Mutations in a minibinder designed against a DUF403 domain-containing protein

The target is a DUF403 domain-containing protein from a Rhodospirillaceae bacterium.

Target sequence: MSFDKFCPYLNELENLTQEIRQAPEFSMHASGLSRDELLARFELSRTLINLLHFATIHLMRANAEDYDTESQNWILTSIDRAADDVRGRARQEKTASVKKLADRSLGLISRLIDDLQTAAA

Starting binder: MSKIVKKILRKIAPLVYKIVLKPNPTDKEKEEVIKEIEKAIKEVEDSDDEEKEKYFIMRLLQANIRLIRLL

Backbone model:
């Protein structure tokens, strides 16, 4: 995947991560939210940040032409695991606001993964 | 892409990978990785690769700085 195709995903996922963290409880104005909701939001944002890092690492190594099969499989597996984590959170989350954020995250992640796999052609 | 830029990316990718997997990186640990990435950005800028390719790689590296600060 070229950077021009990746840049929109980077922007959208970074904005979503900021939205998750800039909710009142992350912007140093913790009010009205349960400990469980705060933890769920933090964990979701952490998973998104990790996925973005793995995607950028994948692109760095692709541009360096420094792929061995083991490293490539490991990075792609890590991206898939992050997507599965978000999928699980979206399925099991009972807090409506967190579920909405998880569902939006999953939609962006699914499109990114499809484009990463298609770019290999 | 030049051998120098490829070597830079091979050095930086493991550093980013290691900090991302750390469950609670300290501000000092994050700043150490950020300093290495900032050094790499300057080395890429100074390389004799095409400007479009250098800009692309520098943008990937800058994105990692922003992401590490969110960890």
């Amino acid at each position: 995947m070229s950077f021009d195709k990746f840049c929109p995903y980077l922007n959208e996922l970074e904005n979503l991560t900021q939205e998750i963290r800039q909710a009142p409880e992350f912007s140093m104005h913790a009010s009205g939210l349960s400990r469980d909701e705060l933890l769920a939001r933090f964990e979701l944002s952490r998973t998104l940040i990790n996925l973005l890092h793995f995607a950028t690492i994948h692109l760095m190594r692709a541009n360096a032409e420094d792929y061995d099969t083991e490293s490539q499989n490991w990075i792609l597996t890590s991206i898939d695991r992050a997507a599965d984590d978000v999928r699980g959170r979206a399925r099991q989350e009972k807090t409506a606001s967190v579920k909405k954020l998880a569902d939006r995250s999953l939609g962006l992640i699914s499109r990114l993964i499809d484009d990463l796999q298609t770019a290999a052609a | 892409m030049s051998k120098i830029v490829k070597k830079i990316l091979r050095k930086i990718a493991p550093l980013v990978y290691k900090i991302v997997l750390k469950p609670n990186p300290t501000d000092k640990e994050k700043e150490e990785v950020i300093k290495e990435i900032e050094k790499a950005i300057k080395e890429v800028e100074d390389s004799d690769d095409e400007e479009k390719e250098k800009y692309f790689i520098m943008r990937l590296l800058q994105a990692n700085i922003r992401l590490i600060r969110l960890l």

All structures and changes in binding described here come from computation, not experiment.

The first step puts glutamate in place of Lys39, a residue of binder helix 2 with no stable target contact. The variant is predicted to bind less well than its parent, the best design so far, which is kept. Glu39 also makes no stable contact. Binder Leu60 loses target Phe6, but the cause is unclear.

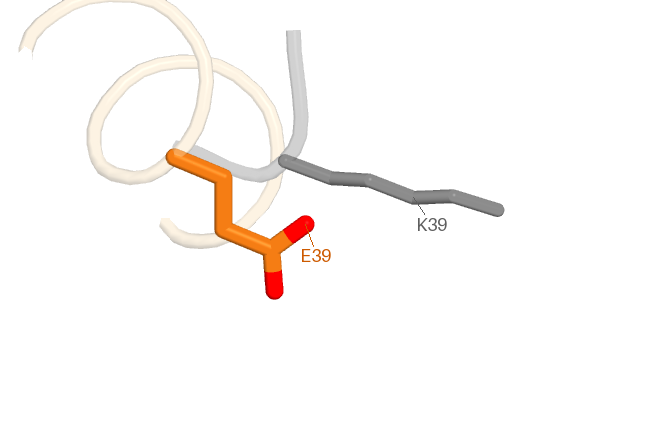
Glutamate in place of Lys39, with the old side chain gray and the new orange; target residues, blue in close-ups, are too distant to appear. Throughout, dashed lines are the polar contacts of just the one model drawn; the text follows the consensus of the predictions, so the two can differ.

Alanine in place of Phe56 removes a helix 3 ring that rests against target Phe3 and Asn63. This is expected to weaken the complex greatly. The variant cannot be placed reliably on the target, suggesting that the ring is a hydrophobic anchor.

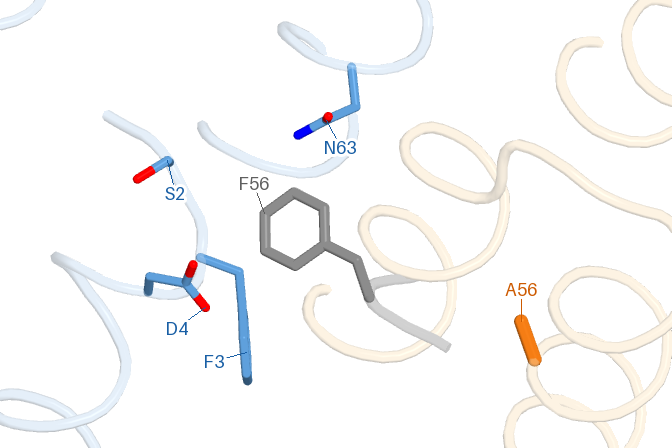
Alanine in place of Phe56, overlaid on the parent's pose, with target Phe3 and Asn63.

Lysine in place of Glu32 reverses a helix 2 charge that has no steady target partner. The predicted outcome is a large improvement, and this variant becomes the parent. Lys32 remains outside the interface, so its effect is presumably indirect. Binder Tyr17 gains contact with target Ile75 and a hydrogen bond to target Ser78, while binder Arg10 hydrogen-bonds to the backbone of target Glu65.

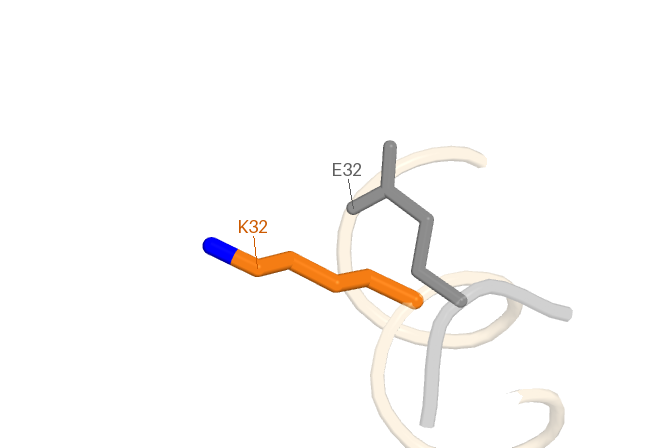
Lysine in place of Glu32, with no target residue nearby.

Alanine in place of Ser47 alters a binder loop away from the interface. The mutation seems to hurt predicted binding badly. No reliable bound arrangement emerges; the serine may support the binder's fold, but target contacts offer no explanation.

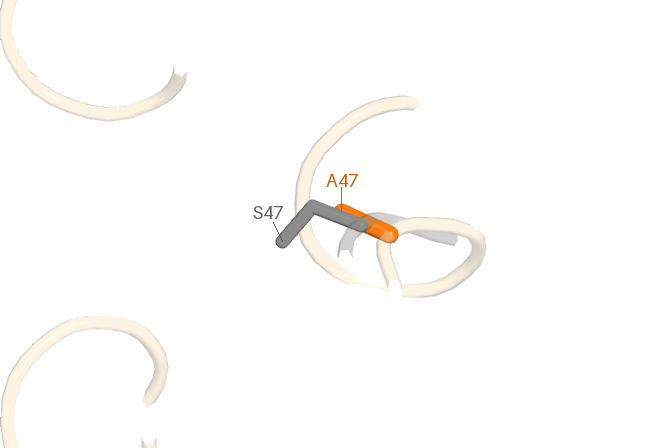
Alanine in place of Ser47, overlaid on the parent's pose, with no target residue nearby.

The next step puts isoleucine in place of both Met1, which touches target Asn63, and Tyr17, which reaches from helix 1 to target Phe54, Ile57, Trp74, Ile75 and Ser78. The variant is predicted to be a poorer binder. Ile1 preserves its contact, but Ile17 retains only target Ile57 and Trp74. Losing the broad ring and its hydroxyl plausibly contributes.

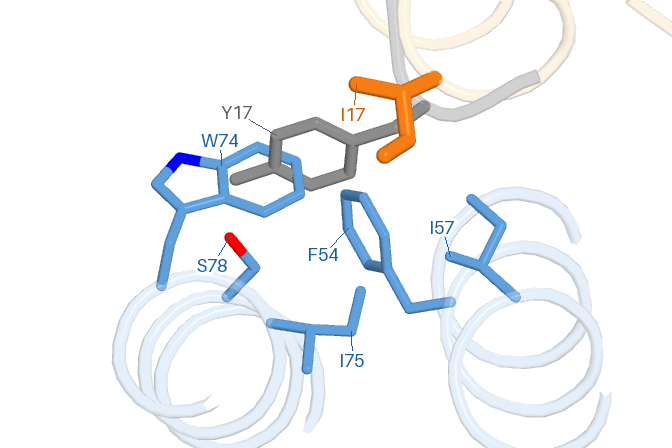
Isoleucine in place of Tyr17, with target Phe54, Ile57, Trp74, Ile75 and Ser78.

Isoleucine in place of Lys6 accompanies glutamine in place of Phe56. The lysine touches target Ala64 and forms a salt bridge with target Glu65; the ring now lies against target Phe3, Phe6, Cys7 and Leu10. A much weaker complex is expected. Ile6 cannot form the salt bridge, and Gln56 trades the nonpolar patch for a hydrogen bond to target Asp4. Either could be costly.

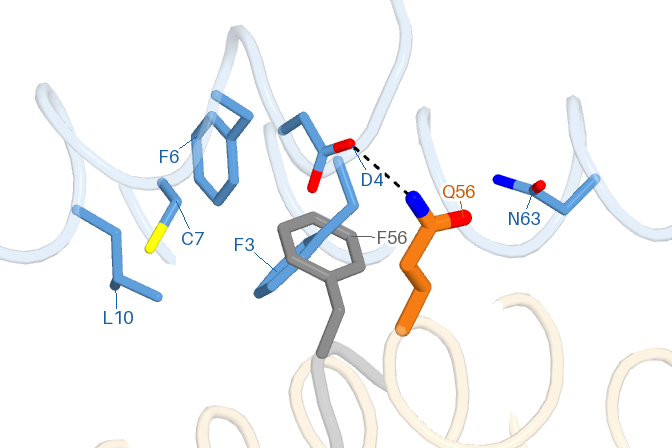
Glutamine in place of Phe56, with target Phe3, Asp4, Phe6, Cys7 and Leu10.

Leucine in place of Arg10 is paired with phenylalanine in place of Leu70. The arginine hydrogen-bonds to the target backbone at Ala64 and Glu65, and binder Leu70 touches target Arg21 and Ile49. The computed outcome is a large loss. Binder Leu10 lacks those hydrogen bonds and Phe70 keeps only target Ile49, so both mutations may contribute.

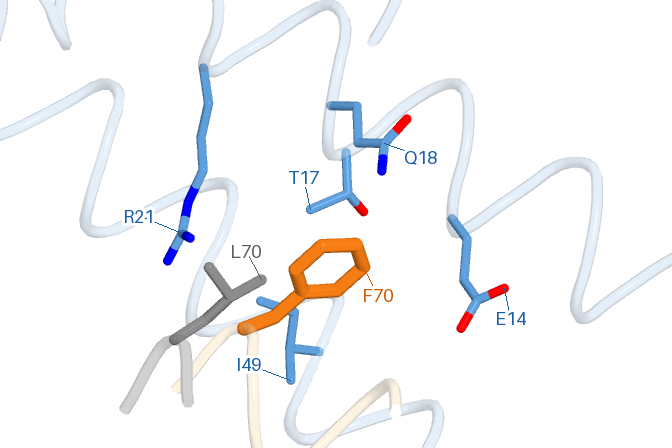
Phenylalanine in place of Leu70, with target Arg21 and Ile49.

Aspartate in place of Glu53 shortens a helix 3 side chain that leans on target Phe3. It seems to hurt modelled binding severely. Asp53 has no lasting target contact, and binder Tyr17 loses target Ile75 and Ser78. With charge unchanged, the shorter reach or aspartate's lower helix propensity may be responsible.

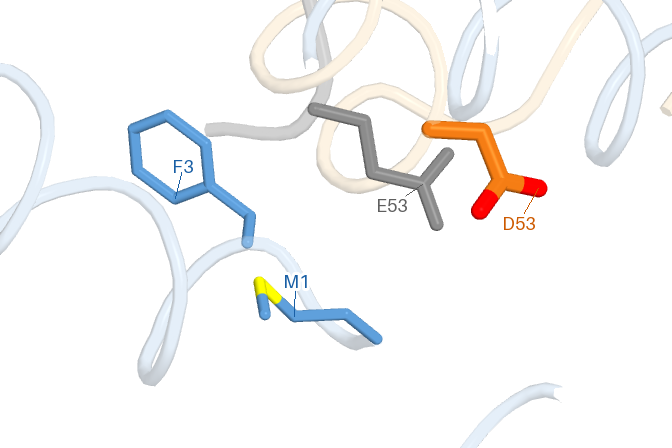
Aspartate in place of Glu53, with target Met1 and Phe3.

Methionine in place of Phe56, at the target's Phe3 patch, comes with valine in place of Ile57, beside target Asn63. The prediction is a far poorer binder. Both new residues touch target Phe3, but Met56 misses target Phe6, Cys7 and Leu10. A flexible chain may cover this surface less well than a flat ring.

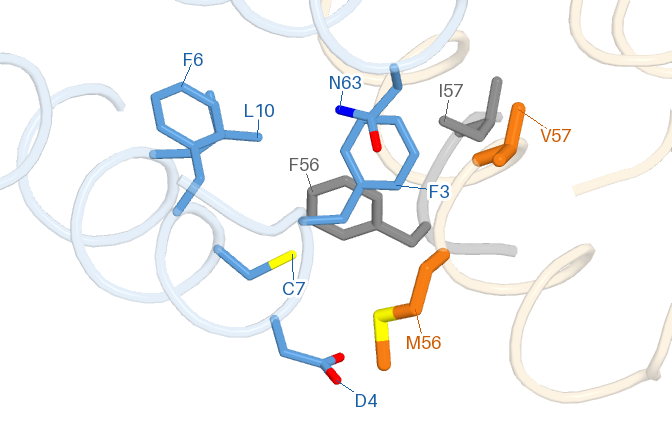
Methionine in place of Phe56 and valine in place of Ile57, with target Phe3, Phe6, Leu10 and Asn63.

Phenylalanine in place of Leu61, which grazes target Met60, joins alanine in place of Leu67, which sits among target Thr17, Ile49, Leu52 and His53. The pair is expected to weaken the complex substantially. Phe61 meets target Met60 more fully, but Ala67 reaches only target His53, probably leaving a gap in the packing.

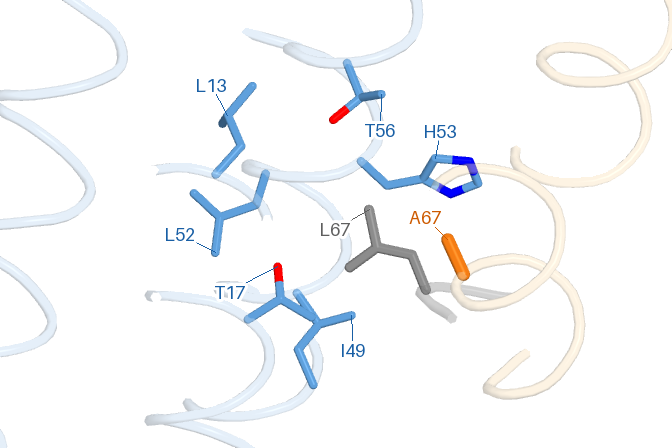
Alanine in place of Leu67, with target Thr17, Ile49, Leu52 and His53.

Another step puts phenylalanine in place of both Leu9, against target Met60, Asn63 and Ala64, and Tyr17, hydrogen-bonded to target Ser78. Predicted engagement falls sharply. Phe17 preserves the ring's packing but lacks the hydrogen bond, and Phe9 loses target Asn63. The missing hydroxyl, the added bulk at position 9, or both may matter.

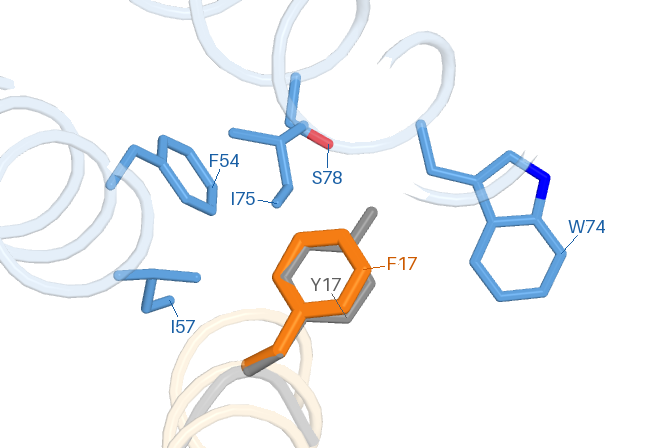
Phenylalanine in place of Tyr17, with target Phe54, Trp74 and Ser78.

Lysine in place of Glu43, outside the interface on helix 2, accompanies leucine in place of Ala63, which only brushes target Leu10 and Leu13. Together they seem to help predicted binding, and both are carried forward. Lys43 makes no stable contact, whereas Leu63 reaches target Leu13, Glu14, Thr17 and Thr56. Filling spare room beside helix 3 is a plausible reason, though the charge reversal may also contribute.

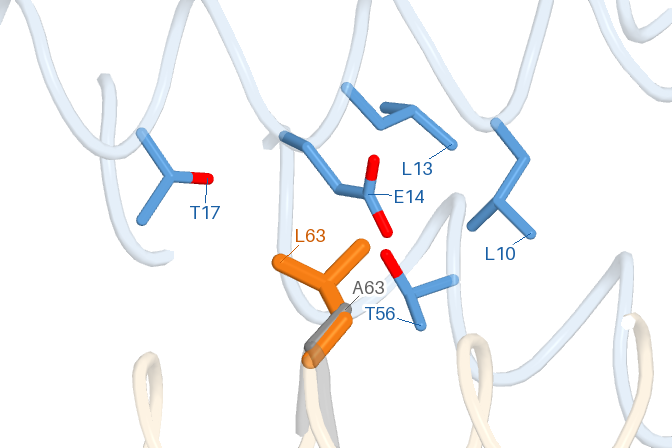
Leucine in place of Ala63, with target Leu13, Glu14, Thr17 and Thr56.

Phenylalanine in place of both Leu9 and Val16 enlarges helix 1 residues that touch target Met60, Asn63 and Ala64, and target His53 and Ile57, respectively. A much poorer binder than the parent is predicted. Phe9 gains target Arg61 and Asp66, Phe16 exchanges target His53 for Met60, and binder Lys6 loses its salt bridge. The rings may displace the helix.

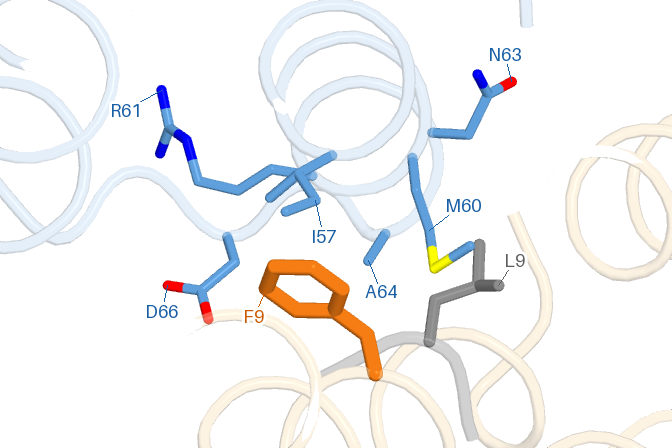
Phenylalanine in place of Leu9, with target Met60, Arg61, Ala64 and Asp66.

Tyrosine in place of Phe56, on the target's Phe3 patch, is combined with lysine in place of Leu70, against target Arg21 and Ile49. The complex is expected to weaken markedly. Tyr56 keeps the ring's contacts, while Lys70 loses target Ile49 and scarcely reaches target Arg21. Repulsion between like charges is plausible, but a penalty for the added hydroxyl cannot be excluded.

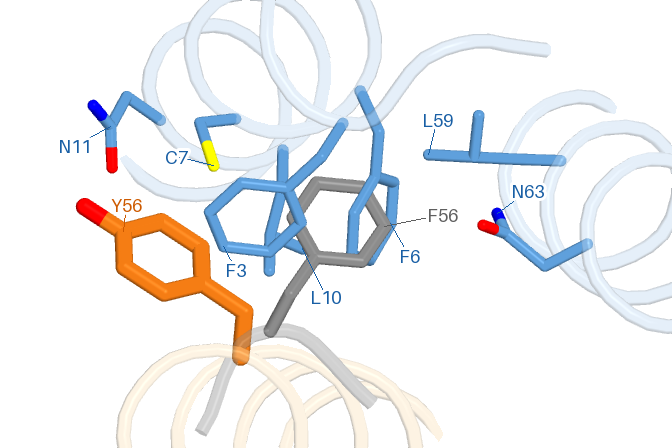
Tyrosine in place of Phe56, with target Phe3, Phe6, Cys7 and Leu10.

Methionine in place of Leu21, beside target Phe54, comes with histidine in place of Arg59, which touches target Leu10, hydrogen-bonds to target Asn11 and pairs with the charge of target Glu14. Computed engagement is essentially unchanged, and the parent stays. Met21 keeps its neighbour, and His59 touches target Leu10 and hydrogen-bonds to target Glu14, so each apparently preserves enough of the original role.

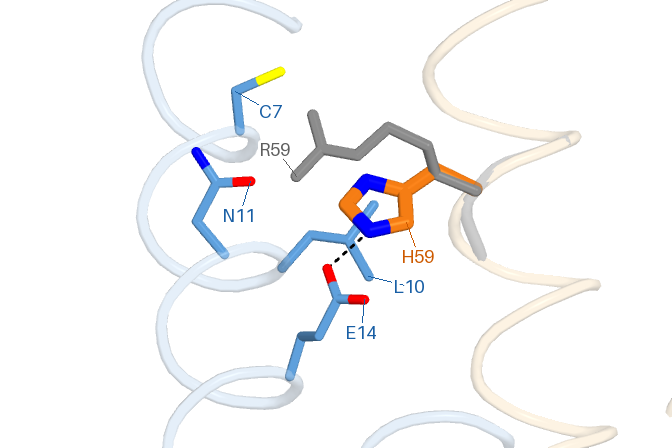
Histidine in place of Arg59, with target Leu10, Asn11 and Glu14.

Arginine in place of Lys52 changes the helix 3 partner in a salt bridge with target Asp4. It seems to matter little for predicted binding and is not retained. Arg52 keeps the bridge and adds contact with target Phe3, suggesting that either positive side chain serves.

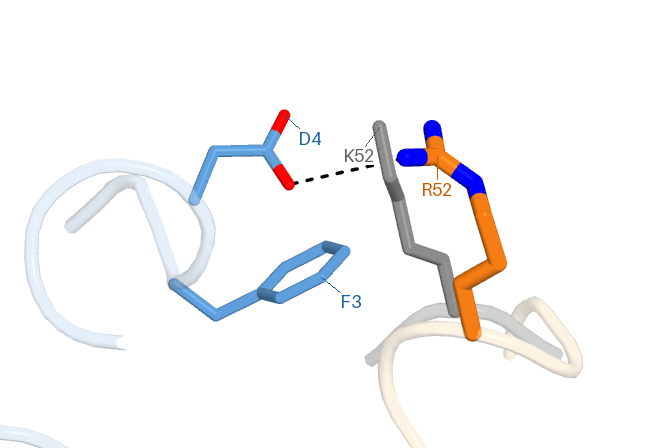
Arginine in place of Lys52, with target Phe3 and Asp4.

Tryptophan in place of Val16 enlarges a residue lying against target His53 and Ile57. The variant is predicted to bind far more poorly. Trp16 only skims target His53, and binder Lys6 loses its salt bridge. As with phenylalanine here, a large ring may prevent helix 1 from seating closely.

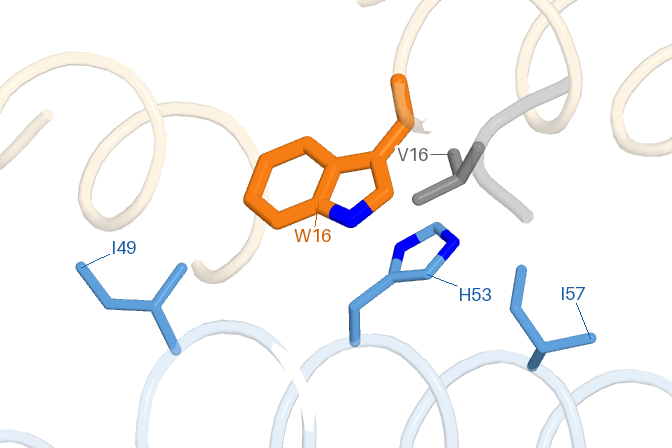
Tryptophan in place of Val16, with target Ile49, His53 and Ile57.

Valine in place of Phe56 and tyrosine in place of Arg59 alter residues that together span the target helix from Phe3 to Glu14. They are expected to weaken the complex greatly. No dependable bound structure results, echoing alanine at position 56, although the mutations' effects cannot be separated.

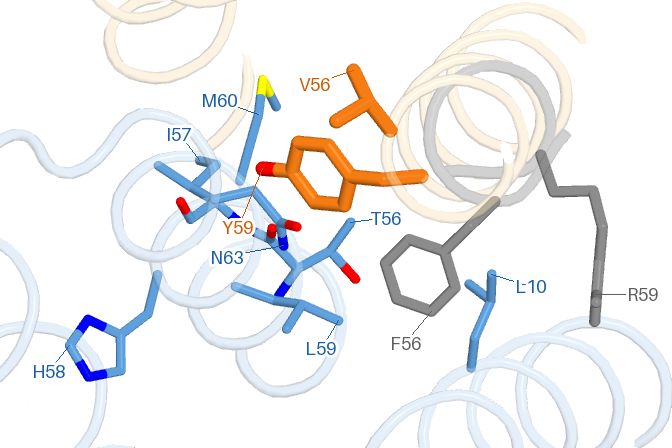
Valine in place of Phe56 and tyrosine in place of Arg59, overlaid on the parent's pose, with target Leu10, Leu59, Met60 and Asn63.

Tyrosine in place of Ile68, against target His53, accompanies asparagine in place of Leu70, against target Arg21 and Ile49. The predicted outcome is a large loss. Tyr68 retains its partner, while Asn70 hydrogen-bonds to target Arg21 but gives up target Ile49. The polar bond may not repay the lost hydrophobic contact, and the tyrosine's bulk could also count.

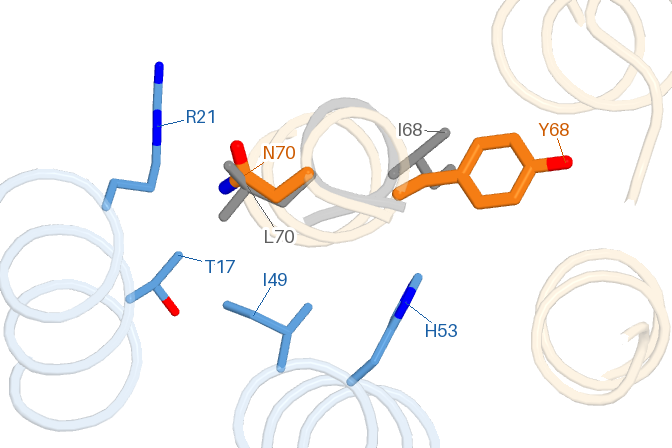
Tyrosine in place of Ile68 and asparagine in place of Leu70, with target Arg21, Ile49 and His53.

The best design carries lysine in place of Glu32 and Glu43, and leucine in place of Ala63. It is predicted to bind far better than the starting design, with a confidently modelled interface.

Final binder: MSKIVKKILRKIAPLVYKIVLKPNPTDKEKEKVIKEIEKAIKKVEDSDDEEKEKYFIMRLLQLNIRLIRLL

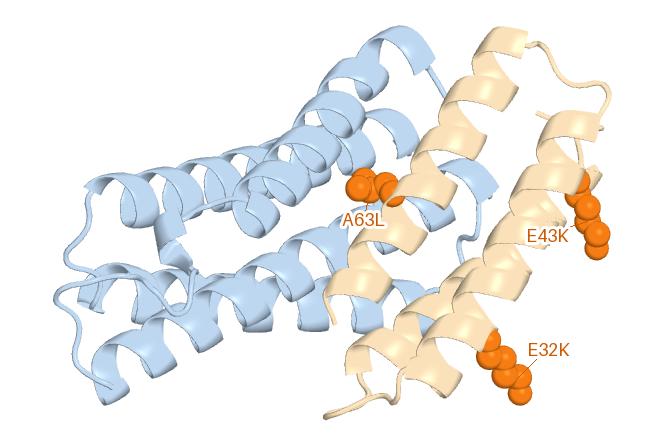
The final complex, with the target pale blue, the binder pale orange and the mutated side chains as orange spheres.

On binder helix 3, the predictions favor phenylalanine at 56 against target Phe3, Phe6, Cys7 and Leu10, followed by leucines at 63, 67 and 70, although the evidence for these leucines comes from paired mutations. Glutamate is preferred to aspartate at 53, lysine or arginine serves at 52, and arginine or histidine appears acceptable at 59. On helix 1, they favor aliphatic residues at 9 and 16, tyrosine at 17 to cover target Phe54 and Trp74 while reaching target Ser78, and binder Lys6 and Arg10 for polar contacts around target Glu65.

The predictions disfavor large rings at binder positions 9 and 16, smaller residues at 56 and 67, and polar or aromatic replacements at 70. Outside the interface, they favor lysine at 32 and 39 and serine at 47, for reasons that direct contacts do not explain.